# Shaping a nanobody against a bacterial CHP02436-containing protein

The starting design is a 117-residue nanobody that sits across a mostly helical face of a bacterial CHP02436-containing protein.

Target sequence: MTPPFDICDRAFQFSIRVVKLCSFLHKISGVAREISKQLIRSGTSIGANVEESRAAQSPADFIHKLEIALKEARETRYWLKLIVATAIVPERRLLSLLSEINELMNIIAAIIIKSKQNRTKPF

Starting nanobody: QLQLVESGGGLVQAGGSLRLSCTASGSPIGMGWFRQGPGKEREFVAYIIVFSGITYYADSVKGRFTISRDNAKNTLYLQMNSLKSEDTAVYYCAALDLGDHRLSRVWGKGTRVTVSS

Numbering runs sequentially along each chain, with no antibody scheme. All structures and binding effects here come from computation rather than measurement, so they may be mistaken.

Binder residues F34, Y47, A94, L96 and R105 surround the target's F5. Binder I29, I49, F51, I54 and Y56 line the target helix from E103 to K114, while binder H101 rests on a patch between target A56 and F62. Each variant is made from, and compared with, the best design so far, called the incumbent.

## L96F

What happens when leucine 96 becomes phenylalanine? Computed binding goes down sharply. L96 lies between target F5 and I111, and with the ring in its place the nanobody has no reliable modelled position. The space is probably too tight for a bulky, rigid side chain. The starting design remains the incumbent.

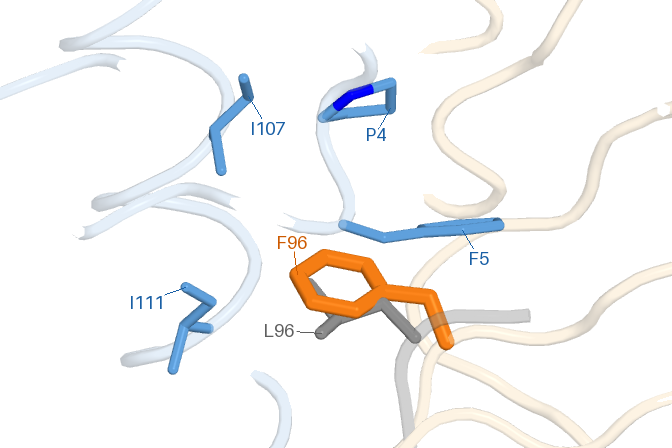
L96F, with the old side chain in gray, the new one in orange, and target P4, F5, I107 and I111 in blue. These views use one predicted model apiece and draw its polar contacts as dashes; only those that persist from model to model count as bonds in the text.

## G30R/Y47R

How do arginines at positions 30 and 47 fare? They are predicted to diminish binding greatly and are dropped. G30 only grazes target F5, and Y47 lies against P4 and F5. The variant finds no convincing placement, perhaps because long, charged side chains suit this nonpolar spot poorly, though either mutation could be responsible.

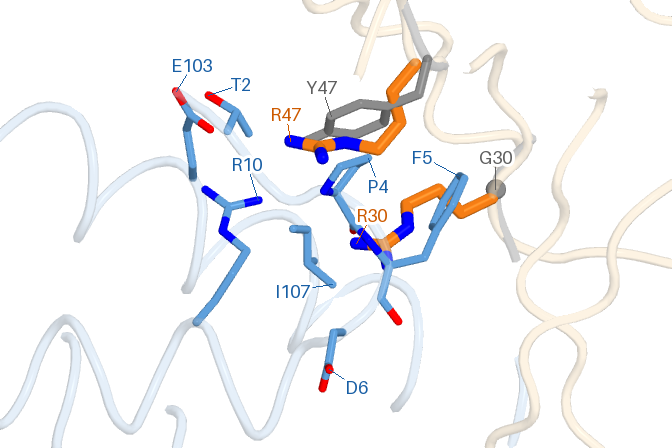
G30R/Y47R laid onto the earlier design's pose, near target P4, F5, R10 and E103.

## R105I

What does trading arginine 105 for isoleucine do? It is predicted to boost binding greatly, and this variant becomes the incumbent. R105 touches only target F5, whereas I105 touches both F5 and D6. A compact hydrophobic side chain plausibly makes a better neighbor for the ring. Elsewhere, binder Y47 gains a hydrogen bond to target E103 and contact with I107, while binder F34 and A94 lose touch with F5.

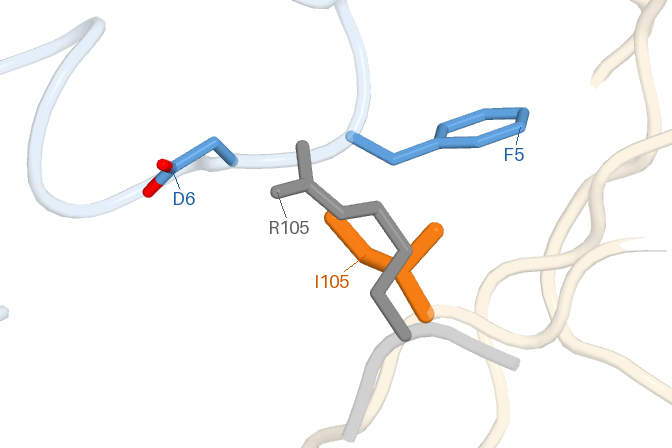
R105I beside target F5 and D6.

## Y47N

How does asparagine compare with tyrosine at 47? Computed binding falls steeply, so Y47 stays. In the incumbent, this tyrosine presses on target P4, F5 and I107 and hydrogen-bonds to R10 and E103. Asparagine is likely too short and polar to do both jobs, and the variant's placement becomes uncertain.

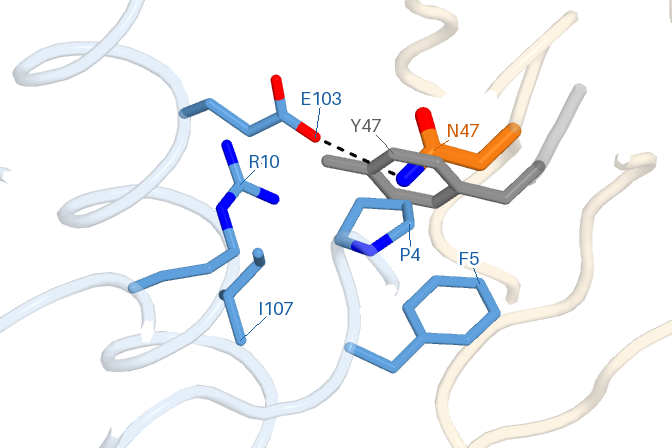
Y47N among target P4, F5, R10, E103 and I107.

## I29V/H101F

What comes of pairing valine at 29 with phenylalanine at 101? Computed binding goes up, and both mutations carry forward. V29 meets target A110, I111 and K114 just as isoleucine does. F101 covers the same target residues as histidine, A56 through P59 and F62, but gives up a hydrogen bond to the A56 backbone. These contacts do not explain the gain or show which mutation supplies it.

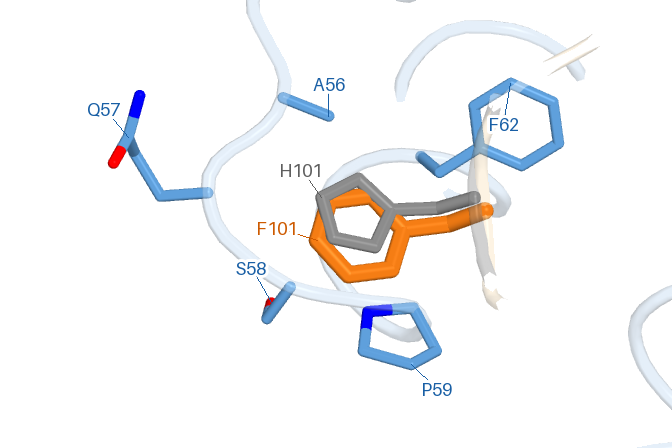
H101F against target A56, Q57, S58, P59 and F62.

## F101S

And if position 101 becomes serine? The mutation is predicted to diminish binding severely. F101 spreads over the target's A56–S58 loop and the adjoining P59 and F62. Serine presumably offers too little surface to replace a ring, and no dependable complex emerges. The incumbent keeps F101.

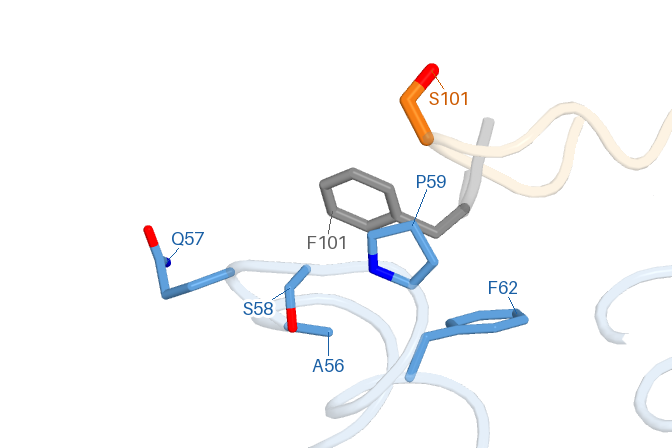
F101S laid onto the earlier design's pose, with target A56, Q57, S58, P59 and F62.

## V29L/G32Y

Where do leucine at 29 and tyrosine at 32 take the design? Computed binding goes far down, and neither is kept. V29 nestles against target A110, I111 and K114, while G32 just brushes F5. Both mutations add bulk, so crowding may be why the variant has no well-defined position, but their effects cannot be separated.

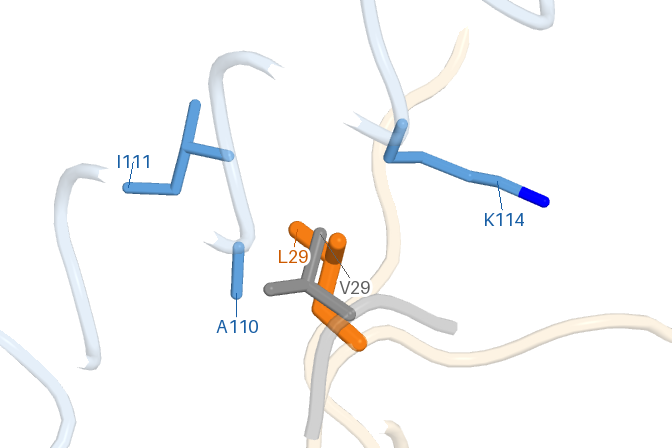
V29L beside target A110, I111 and K114.

## V29M

What about methionine at 29, with nothing else changed? A large drop in computed binding follows, leaving V29 in place. Methionine is hydrophobic too, yet the nanobody can no longer be placed with confidence. Since both valine and isoleucine fit against target A110, I111 and K114, this site seems to prefer a compact side chain that branches close to the backbone.

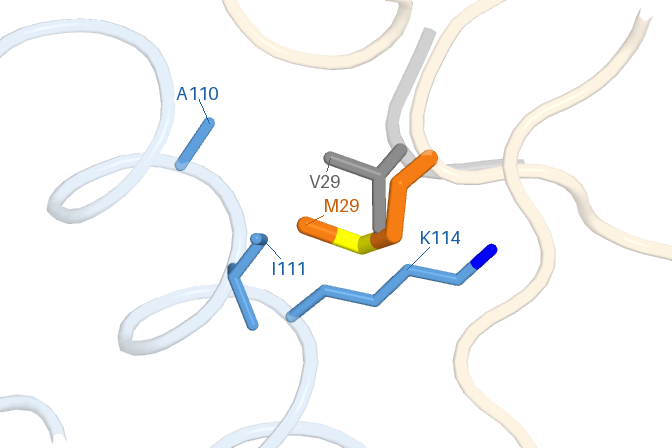
V29M beside target A110, I111 and K114.

## G30A/F51V

How does the design respond to alanine at 30 and valine at 51? Together they are predicted to boost binding, giving a new incumbent. A30 rests on target F5, which glycine hardly reaches, and V51 adds target A110 to the I113 contact that phenylalanine makes. Binder L96 picks up target I7 and I107, and binder Y47 shifts its packing from I107 to E103. Small nonpolar groups may let the surfaces settle together, though neither mutation can claim the credit alone.

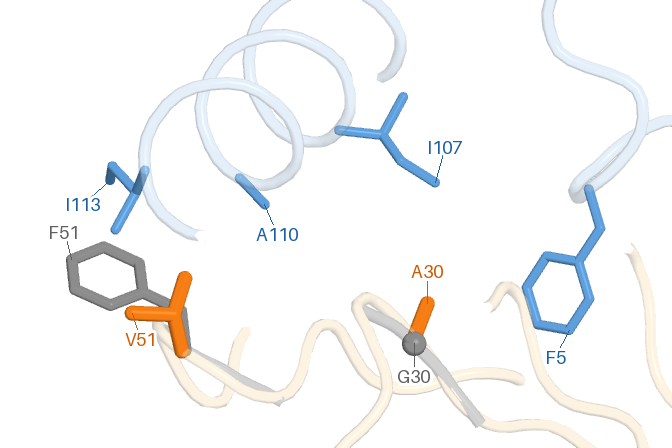
G30A/F51V with target F5, I107, A110 and I113.

## Y47V

What is the effect of valine at 47? Computed binding goes down, and the incumbent stands. V47 still touches target F5 but loses tyrosine's packing on P4 and E103 and its hydrogen bonds to R10 and E103. Binder L96 also lets go of target I7 and I107. Hydrophobic character apparently does only part of the job here, with tyrosine's reach and hydroxyl doing the rest.

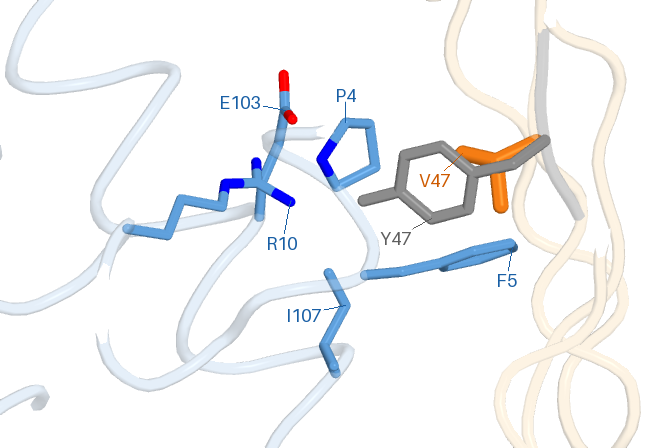
Y47V among target P4, F5, R10, E103 and I107.

## A94L/L96N

What follows from leucine at 94 and asparagine at 96? The pair is predicted to diminish binding and is set aside. L94 touches target F5, as alanine already does. N96 keeps F5 and hydrogen-bonds to its backbone, but loses target I7, I107 and I111, and binder Y47 stops packing against E103. One new hydrogen bond probably cannot repay so much lost hydrophobic contact, although L94 may share the blame.

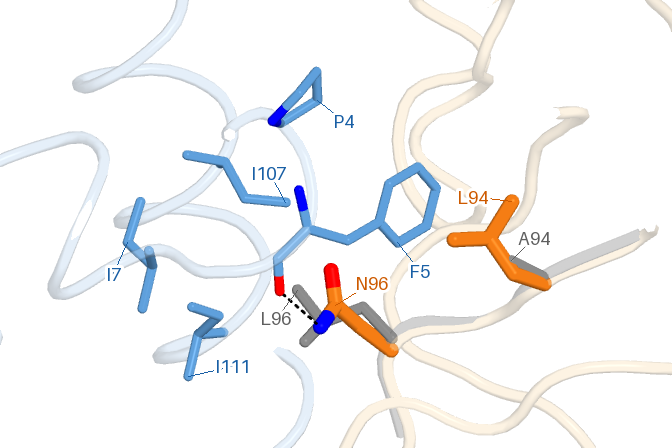
A94L/L96N with target P4, F5, I7, I107 and I111.

## G32M/I54V

Which way do methionine at 32 and valine at 54 move things? Computed binding goes down, so G32 and I54 remain. M32 makes fuller contact with target F5 than glycine does, but binder F34 and A94 lose theirs, suggesting that it displaces its neighbors. The shorter V54 scarcely reaches target N106, on which I54 rests, and binder Y47 loses its packing on E103. Either mutation could be costly.

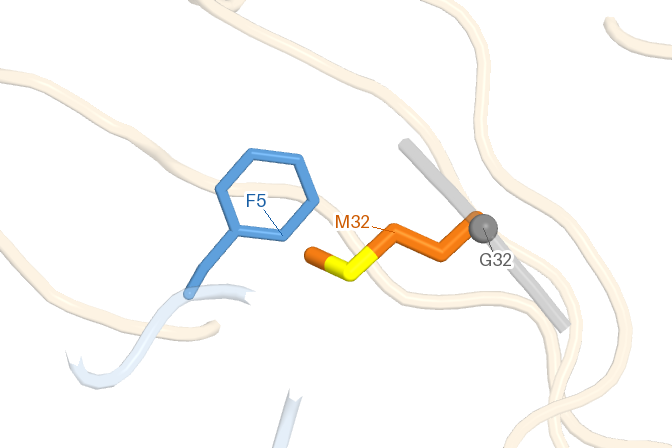
G32M beside target F5.

## V29N/I105A

How do asparagine at 29 and alanine at 105 work out? They are predicted to diminish binding heavily, and the incumbent is unchanged. No trustworthy arrangement of the complex appears. N29 puts a polar group where valine meets target A110, I111 and K114, and A105 trims the side chain that covers F5 and D6. Both plausibly sacrifice hydrophobic contact, in unknown proportions.

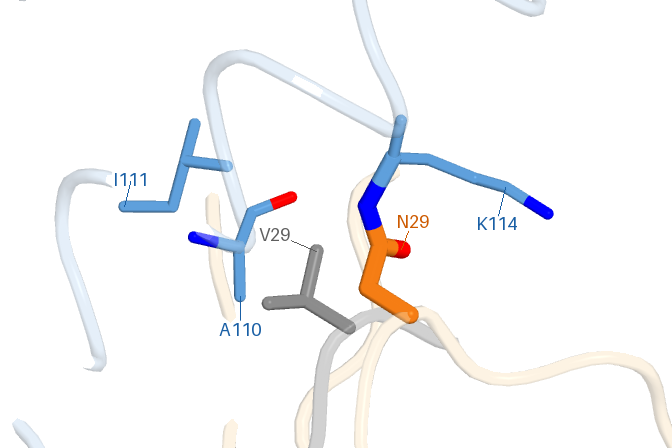
V29N beside target A110, I111 and K114.

## F101Y

What does tyrosine do at 101? Computed binding stays about level, and F101 is retained. Y101 covers the same target patch, A56 through P59 and F62, and adds a hydrogen bond to the Q57 backbone. That bond may earn little because it replaces similar bonds to water.

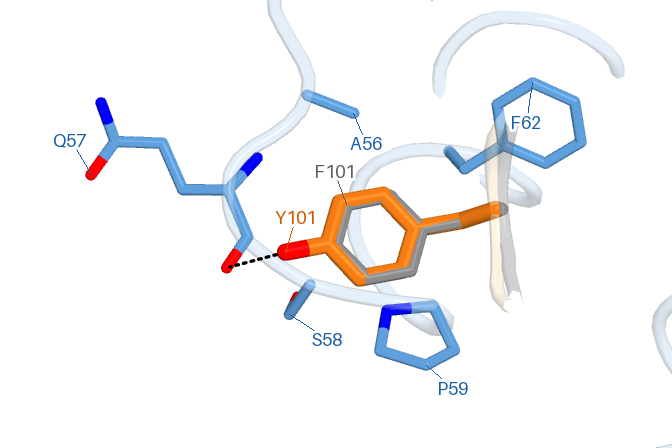
F101Y against target A56, Q57, S58, P59 and F62.

## G99D/F101H

What if aspartate at 99 accompanies histidine at 101? There is little change in computed binding, and neither is adopted. G99 only skims target N118, and D99 makes no lasting contact with the target. H101 loses phenylalanine's contact with Q57 but keeps the rest of the patch and hydrogen-bonds to the A56 backbone, apparently an even trade.

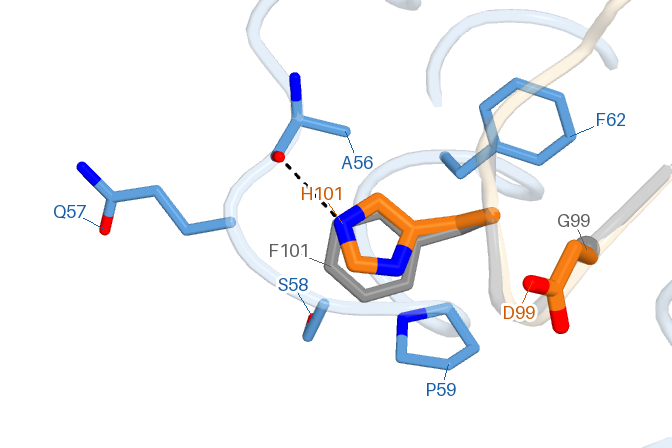
G99D/F101H with target A56, Q57, S58, P59 and F62.

## F101H

And histidine at 101 by itself? Computed binding holds roughly steady, so the incumbent keeps phenylalanine. H101 touches all the same target residues and bonds to the A56 backbone. With three different rings performing alike and serine far behind, a broad, flat side chain appears to be what counts. This also hints that I29V drives the gain from I29V/H101F, though the surrounding design has since changed.

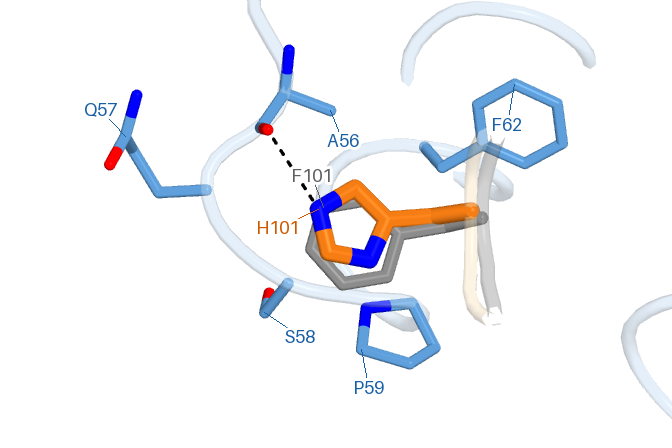
F101H against target A56, Q57, S58, P59 and F62.

## I49Y

What happens when isoleucine 49 becomes tyrosine? Computed binding goes down markedly, and I49 stays. Isoleucine lies on target N106 and I107, whereas tyrosine keeps only I107 and the nanobody shifts. Binder F44 gains target T2, and binder Y47 bonds to the backbones of P3 and P4, but binder V29 loses A110 and K114 and binder F34 loses P4. The larger ring seems to lever the nanobody out of its seat on the helix.

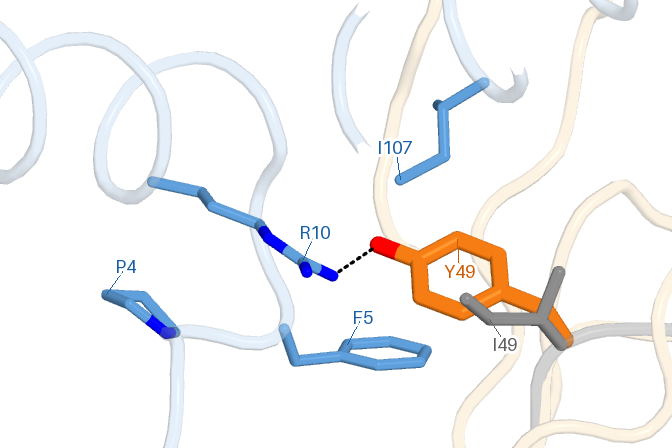
I49Y with the old binder laid onto the new pose, near target P4, F5, R10 and I107.

## I29V/G30A/F51V/H101F/R105I

The best design overall carries these five mutations. Together they are predicted to boost binding greatly over the start, and the interface is modelled with confidence.

Final nanobody: QLQLVESGGGLVQAGGSLRLSCTASGSPVAMGWFRQGPGKEREFVAYIIVVSGITYYADSVKGRFTISRDNAKNTLYLQMNSLKSEDTAVYYCAALDLGDFRLSIVWGKGTRVTVSS

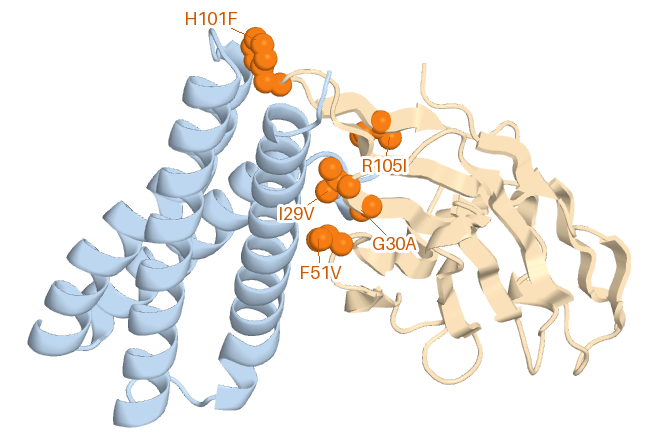
The whole final complex, with the target in pale blue, the binder in pale orange and the side chains that differ from the start as orange spheres.

## What this target wants from a binder

The predictions favor a snug hydrophobic enclosure for target F5, built from binder A30, F34, Y47, A94, L96 and I105. Leucine at 96 links F5 to target I7, I107 and I111, and isoleucine at 105 is much preferred to arginine. Position 47 calls for tyrosine, which combines ring packing with hydrogen bonds to target R10 and E103.

Along the target helix, they favor compact, branched side chains: valine at binder 29, isoleucine at 49 and, on evidence from paired mutations only, valine at 51 and isoleucine at 54. Over the target's A56–F62 patch, binder 101 needs a ring, with phenylalanine, tyrosine and histidine serving about equally. Binder S27, Y56 and L98 also hold the helix, though no variant tests them.

The predictions argue against bulky rings at binder 49 and 96, methionine at 29, and small replacements at 47 and 101. Paired mutations also cast doubt on enlarging G32, on leucine at 29 and on polar groups at 29 and 96. Throughout, they favor well-fitted packing over an extra hydrogen bond alone.